# Nanobody changes against a Chromobacterium amazonense acyltransferase

A tyrosine on a β-strand, with backbone hydrogen-bonding groups on either side and a helix nearby, is the landmark of this site on the RTX toxin-activating lysine-acyltransferase of Chromobacterium amazonense. The binder is a nanobody (VHH). All structures are computed, and each outcome reflects how a prediction model scores the interface, with nothing measured.

Target sequence: MDFESSSIPRHNLLGGILSISLNSDSHKSYTLEQWERRVVPALMLGQFSYYLSDEGLPLAFCNWAFVSTAVRSALLTGGRDIVPSDWQSGDSPFIVELIAPFGHEQQVVADVAERVFKISRGDKICVQRGLRHTGIGYVTKSVEWIGI

Starting nanobody: QVQLQESGGGLVQAGGSLRLSCAASERDDSLDGVGWFRQGPGKEREFAAAIDGSDDDPYYADSVKGRFTISRDNDKNTVYLQMNSLKPDDTAVYYCAAIEIPENDQDGHRTMKIYWGQGTQVTVSS

Structure prediction before any mutation:
Amino acid sequence: MDFESSSIPRHNLLGGILSISLNSDSHKSYTLEQWERRVVPALMLGQFSYYLSDEGLPLAFCNWAFVSTAVRSALLTGGRDIVPSDWQSGDSPFIVELIAPFGHEQQVVADVAERVFKISRGDKICVQRGLRHTGIGYVTKSVEWIGI
Amino acid sequence: QVQLQESGGGLVQAGGSLRLSCAASERDDSLDGVGWFRQGPGKEREFAAAIDGSDDDPYYADSVKGRFTISRDNDKNTVYLQMNSLKPDDTAVYYCAAIEIPENDQDGHRTMKIYWGQGTQVTVSS
């Protein structure tokens, strides 16, 4: 589902995601380039979930790509960071960012896995953790497998 | 609307154990999780432990993993937090929280309803 055509809702969404990110030690150290590379394409594609409290407080954000087998392997091994052409390169679901600094991480992952990825309870899903600088860019520090 | 009531807090010496209870006023199958958050003196409220609403899978913050055990008695609508090997740093107000993510989208977002209990004080003396 697309954004409304107004730029104001997009800016409010970006502000909320930034607010959540500032409460995450790993995400608050992202450069603007990393943030743009790993967040913005998902917003343009509608491949994200954004979580607010009843009171409108930003609580969590998760975005994903649908990748080819080759792209999935490259991202999981930490060989390179995601690029724009990766986001819809295949059929394999892949969580790119998971920002849930207030203790809601499992509920967010389960919601996305079941509703969007159609993955059953009892399975696991991979989440990338942190970024590190290489001589030519940034790659994922590590991966974690989270049960659904 | 679910109401949560904590009990079991108190004063305990370091190395000791305490069991917290969180009773829900009624059964609510729509909950996506029930768990515990805590707020120590001068600190922000932080996640401690939770149970997934459908599968009883427990989740723990790194700071309590191995020492705390969360469990649920569905017949009593009660979630328990068994706290062992308590440290002075575990001193906090412990809040029970229930989380619901409704199925429908609103304005390009998901709502996460959070129901908070009143809190129970846990004090660990050295």

Numbering is sequential along each chain, with no antibody scheme applied. The binder's CDR3 runs along the target strand bearing Tyr51, while its CDR2 faces target Gln106 and Arg121. Each design is built on and compared with the reference, the best design so far, which is initially the starting nanobody.

## 1. D55S/H109Y

D55S/H109Y scores below the reference. Binder Asp55 in CDR2 only grazes target Ile148, whereas His109 in CDR3 rests on target Tyr50 and Leu52. The variant has no reliable pose, and the effects of the two changes cannot be separated.

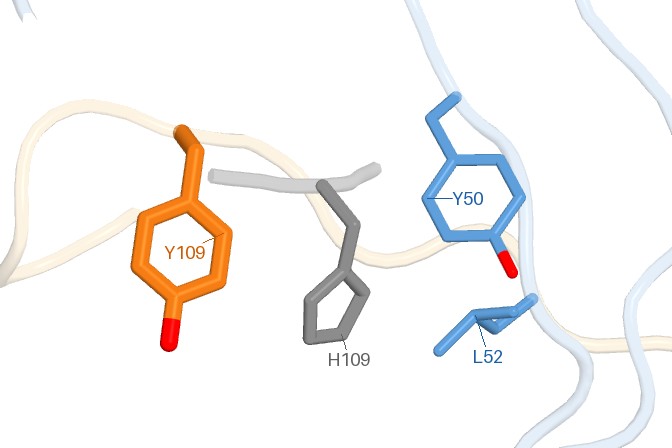
H109Y overlaid on the reference pose near target Tyr50 and Leu52, with the old side chain gray, the new one orange and target residues blue. Only one of the repeated predictions is pictured each time, with dashes for its possible hydrogen bonds; the text counts only contacts that most of the models share.

## 2. H109F/R110V

H109F/R110V is predicted to bind worse. Binder Arg110 pairs its backbone with target Tyr50 and Leu52, lies against Tyr51 and Arg115, and forms a salt bridge with Asp111. Valine cannot supply that bridge, which may explain why the model finds no convincing placement, although the phenylalanine could also contribute.

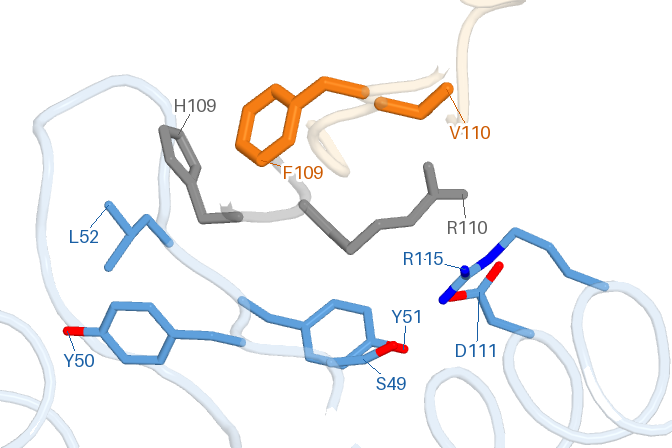
H109F/R110V overlaid on the reference pose, with target Tyr50, Tyr51, Leu52, Asp111 and Arg115.

## 3. D52Y/K113Q

D52Y/K113Q is inferior by the score. Both changes remove a charge: binder Asp52 in CDR2 forms a salt bridge with target Arg121, and Lys113 in CDR3 lies against target Asp54. The new pose is uncertain, and either change could be responsible.

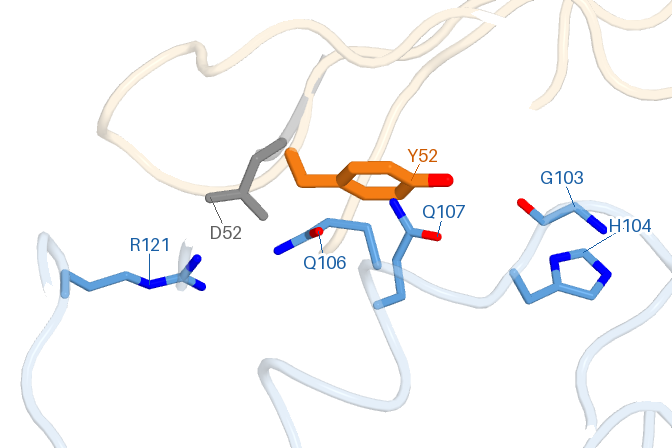
D52Y overlaid on the reference pose, with target Gln106, Gln107 and Arg121.

## 4. R110F

R110F alone is predicted to weaken binding. Phenylalanine might pack against target Tyr51 as the arginine does, but it offers no charge to target Asp111. No dependable pose emerges, suggesting that bulk is not enough here.

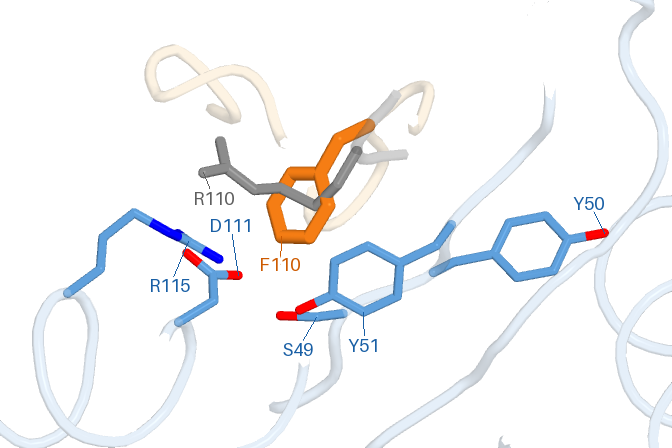
R110F with target Tyr51, Asp111 and Arg115.

## 5. M112W/K113E

The M112W/K113E design scores below the reference. Binder Met112 sits among target Tyr51, Leu59 and His104, and its backbone bonds to Leu52. Tryptophan may crowd that space, while glutamate puts a negative charge near target Asp54. The model cannot place this variant reliably, so both explanations remain inferences.

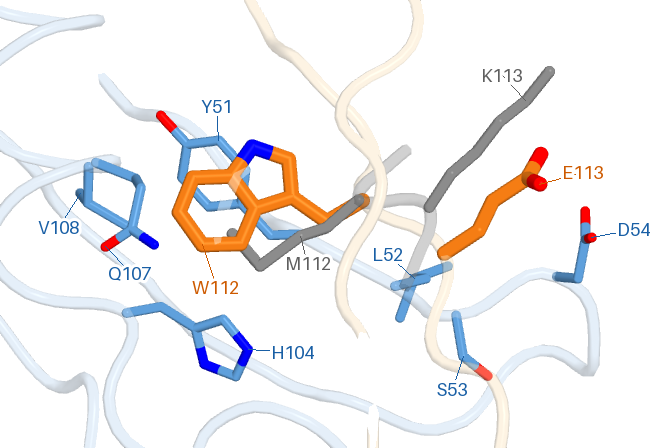
M112W/K113E with target Tyr51, Leu52, Asp54 and His104.

## 6. R110K

With R110K, the nanobody is predicted to bind more weakly. Lysine keeps the positive charge, yet the pose becomes uncertain. Arginine's longer reach and flat guanidinium group may be what let it lie on target Tyr51 while engaging target Asp111.

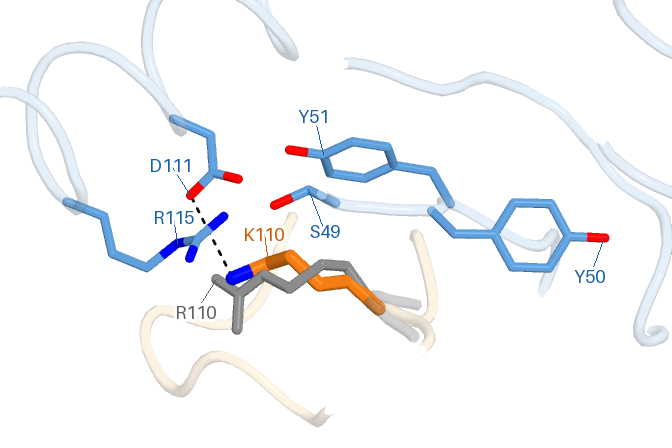
R110K beside target Tyr51, Asp111 and Arg115.

## 7. D57G/R110K

D57G/R110K is also predicted to bind worse. Binder Asp57 in CDR2 has no persistent contact with the target. Replacing it with glycine neither compensates for the lysine nor restores a credible pose.

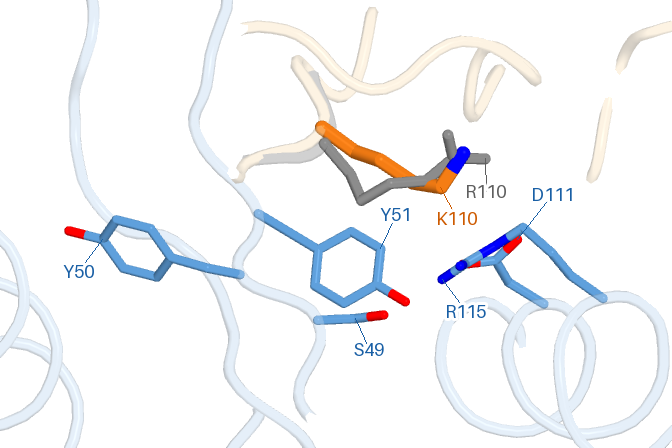
R110K in the double variant, with target Tyr51, Asp111 and Arg115.

## 8. R110S

By the score, R110S is inferior, and its placement is unresolved. Serine removes the close approach of like charges between binder Arg110 and target Arg115, but it is too short to replace the packing or the salt bridge. Those contacts appear to outweigh any repulsion.

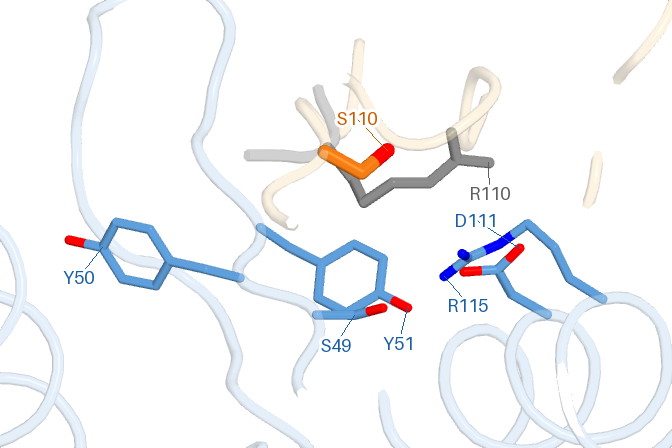
R110S near target Tyr51, Asp111 and Arg115.

## 9. Y59Q

Y59Q is predicted to weaken binding. Binder Tyr59 in CDR2 both leans on target Gln106 and hydrogen-bonds to it. Glutamine can form hydrogen bonds but has less reach and packing surface, a possible reason that no settled pose is found.

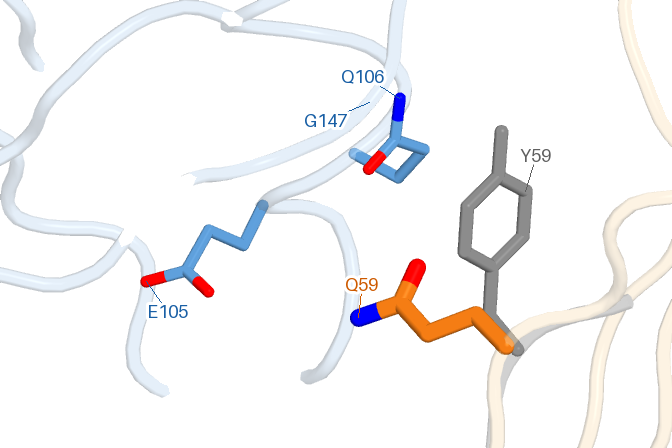
Y59Q overlaid on the reference pose, with target Glu105, Gln106 and Gly147.

## 10. H109F/K113N

H109F/K113N scores below the reference. It puts a nonpolar ring where binder His109 meets target Tyr50 and Leu52, and removes the positive charge beside target Asp54. Without a trustworthy pose, the cause stays open.

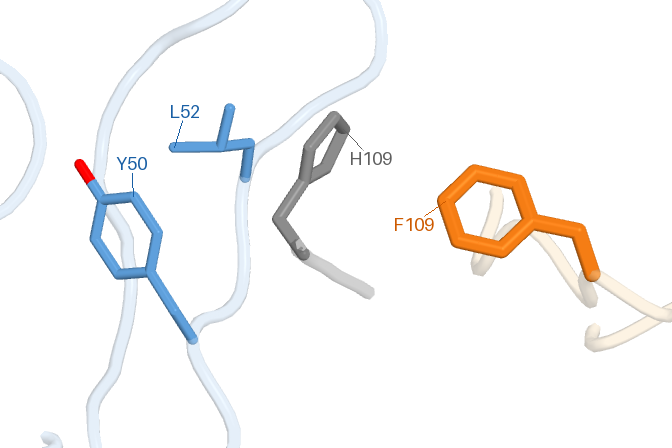
H109F overlaid on the reference pose, with target Tyr50 and Leu52.

## 11. I99E/T111S

The I99E/T111S variant is predicted to bind worse. In CDR3, binder Ile99 contacts target Gln107, and Thr111 contacts target Asp54. Partly burying a glutamate could be costly, but the pose is unreliable and the serine is not tested separately.

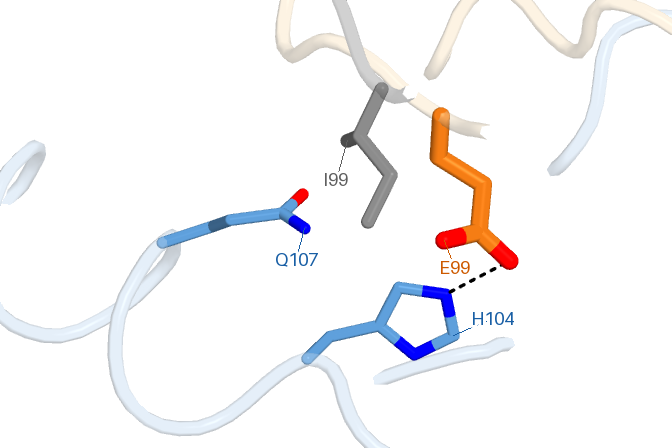
I99E with target His104 and Gln107.

## 12. T111F

T111F is inferior by the score and lacks a well-defined pose. It replaces a small polar side chain with a rigid, hydrophobic ring, which may be a poor neighbor for the carboxylate of target Asp54.

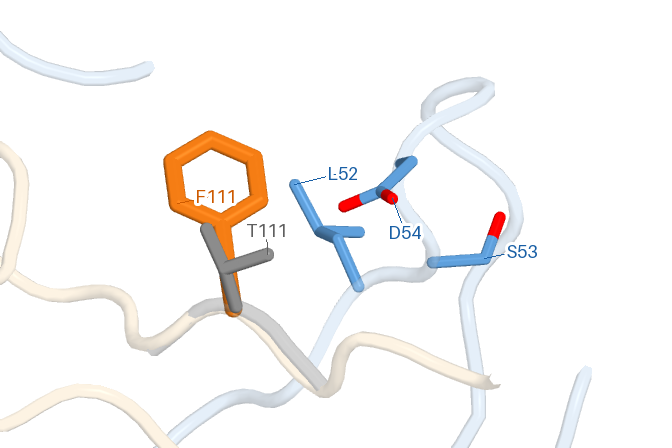
T111F with target Leu52, Ser53 and Asp54.

## 13. D52K/H109Y

D52K/H109Y is predicted to bind more tightly and becomes the reference. At binder position 52, the salt bridge to target Arg121 gives way to a lysine that lies along target Gln106 and hydrogen-bonds to the backbone of Gly147. Binder Tyr109 keeps target Tyr50 and exchanges Leu52 for Ile8, Leu13 and Phe48, a hydrophobic patch suited to an aromatic ring. Binder Gly108 gains a backbone bond with target Tyr50, while binder Thr111 loses contact with target Asp54.

H109Y also appears in the lower-scoring design 1, so its value may depend on the accompanying change. Neither change can be credited alone.

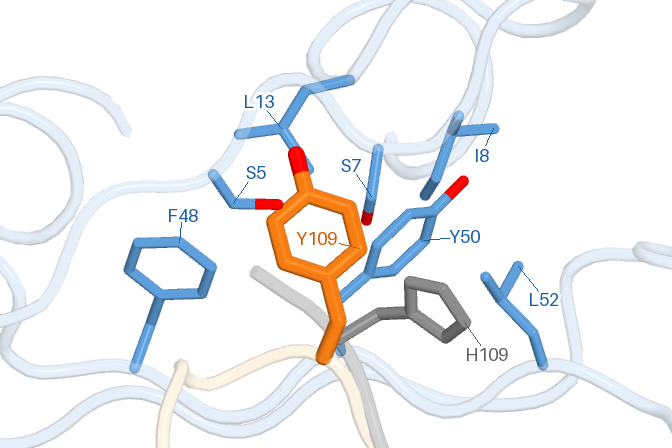
H109Y with target Ile8, Leu13, Phe48 and Tyr50.

## 14. G33D/Y59R

G33D/Y59R scores about level with the reference and is not carried forward. In CDR1, binder Asp33 packs against target Gln107, which the glycine only brushes, but binder Asp32 loses its hold on that residue. Binder Arg59 keeps target Gln106 and reaches Ile146, giving up the hydrogen bond that Tyr59 now makes to Gln107.

Binder Lys52 trades its bond to target Gly147 for contact with Ala110, and binder Thr111 returns to target Asp54. The gains and losses appear to cancel.

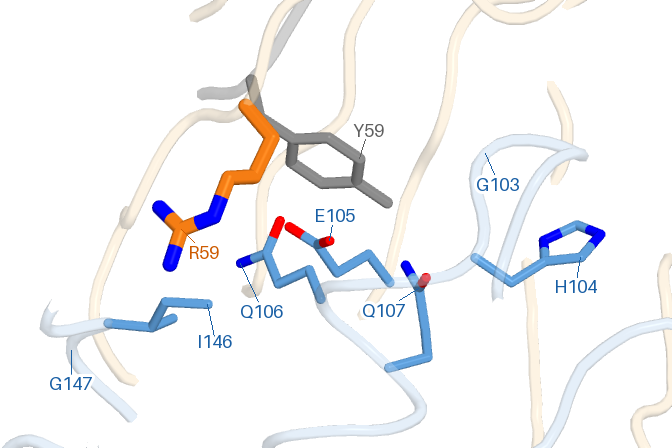
Y59R with target Gln106, Gln107 and Ile146.

## 15. M112I

M112I is predicted to strengthen binding and is retained. Like the methionine, binder Ile112 packs among target Tyr51, Leu59 and His104 and bonds through its backbone to Leu52. The only new contact is elsewhere, between binder Ser54 and target Arg121. The contacts do not clearly explain the gain, though a stiffer, β-branched side chain may favor the extended backbone needed for strand pairing.

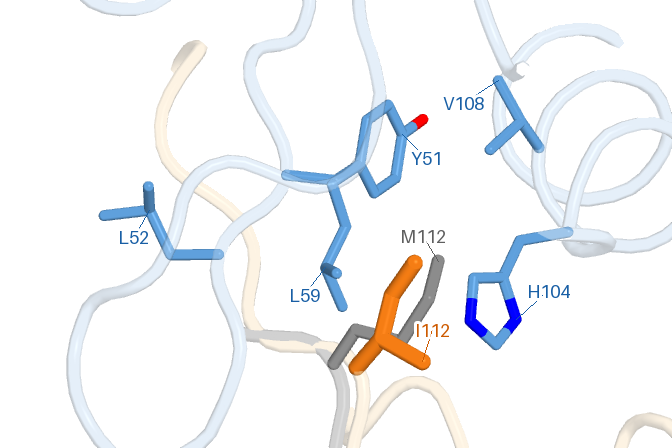
M112I among target Tyr51, Leu52, Leu59 and His104.

## 16. G108S/T111R

G108S/T111R scores above the reference and replaces it. Binder Ser108 keeps the backbone bond with target Tyr50 and adds packing on Phe48. Binder Arg111 only skims target Tyr51, Leu52 and Asp54, whereas the threonine rests on Asp54 in this reference.

Nearby, binder Asp107 gains backbone hydrogen bonds to target Ser49 and Arg115, plus a salt bridge with Arg115. A better-seated CDR3 is a plausible explanation, but the two changes are not separated.

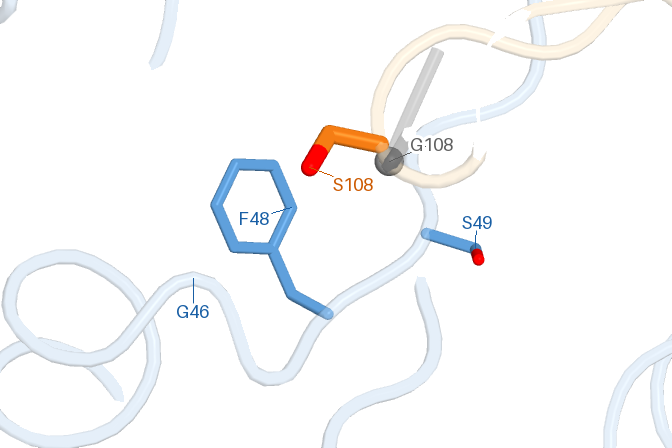
G108S with target Gly46, Phe48 and Ser49.

## The resulting design

Design 16 is the best overall, carrying D52K/G108S/H109Y/T111R/M112I. It scores far above the starting nanobody, and its interface is predicted with confidence.

Final sequence: QVQLQESGGGLVQAGGSLRLSCAASERDDSLDGVGWFRQGPGKEREFAAAIKGSDDDPYYADSVKGRFTISRDNDKNTVYLQMNSLKPDDTAVYYCAAIEIPENDQDSYRRIKIYWGQGTQVTVSS

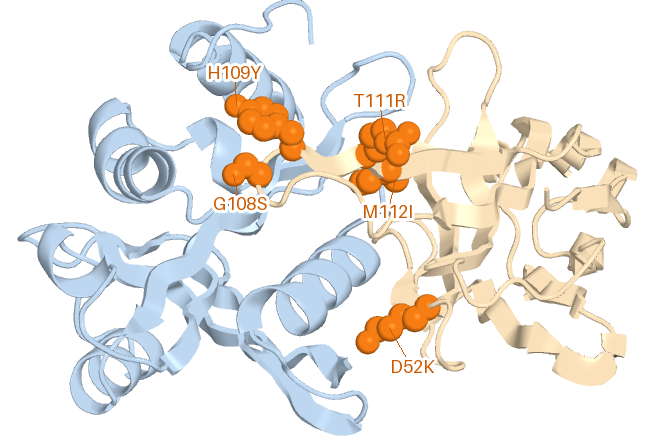
The final complex, with the target pale blue, the binder pale orange and the changed side chains as orange spheres.

## What the predictions favor

The predictions favor a CDR3 that pairs with the target strand at Tyr50 and Leu52, through the backbones of binder positions 108, 110 and 112. Binder Arg110 appears central, lying on target Tyr51 and bridging to Asp111. Binder position 112 suits a compact, branched hydrophobic residue, with isoleucine the only improvement shown in isolation.

The best model also places binder Asp107 against target Arg115, a small Ser108 against Phe48, and an aromatic Tyr109 against Ile8 and Tyr50. Around target Gln106 and Gln107, it uses long or aromatic hydrogen-bonding side chains at binder positions 52 and 59, supported by Asp32, Ile99 and Ile101. Framework Phe47 covers target Gly103.

In the starting background, the predictions argue against replacing binder Arg110, even with lysine, and against glutamine at 59 or phenylalanine at 111. Tryptophan at 112, glutamate at 99 and loss of Lys113 are weaker warnings, since each is tested only alongside another change.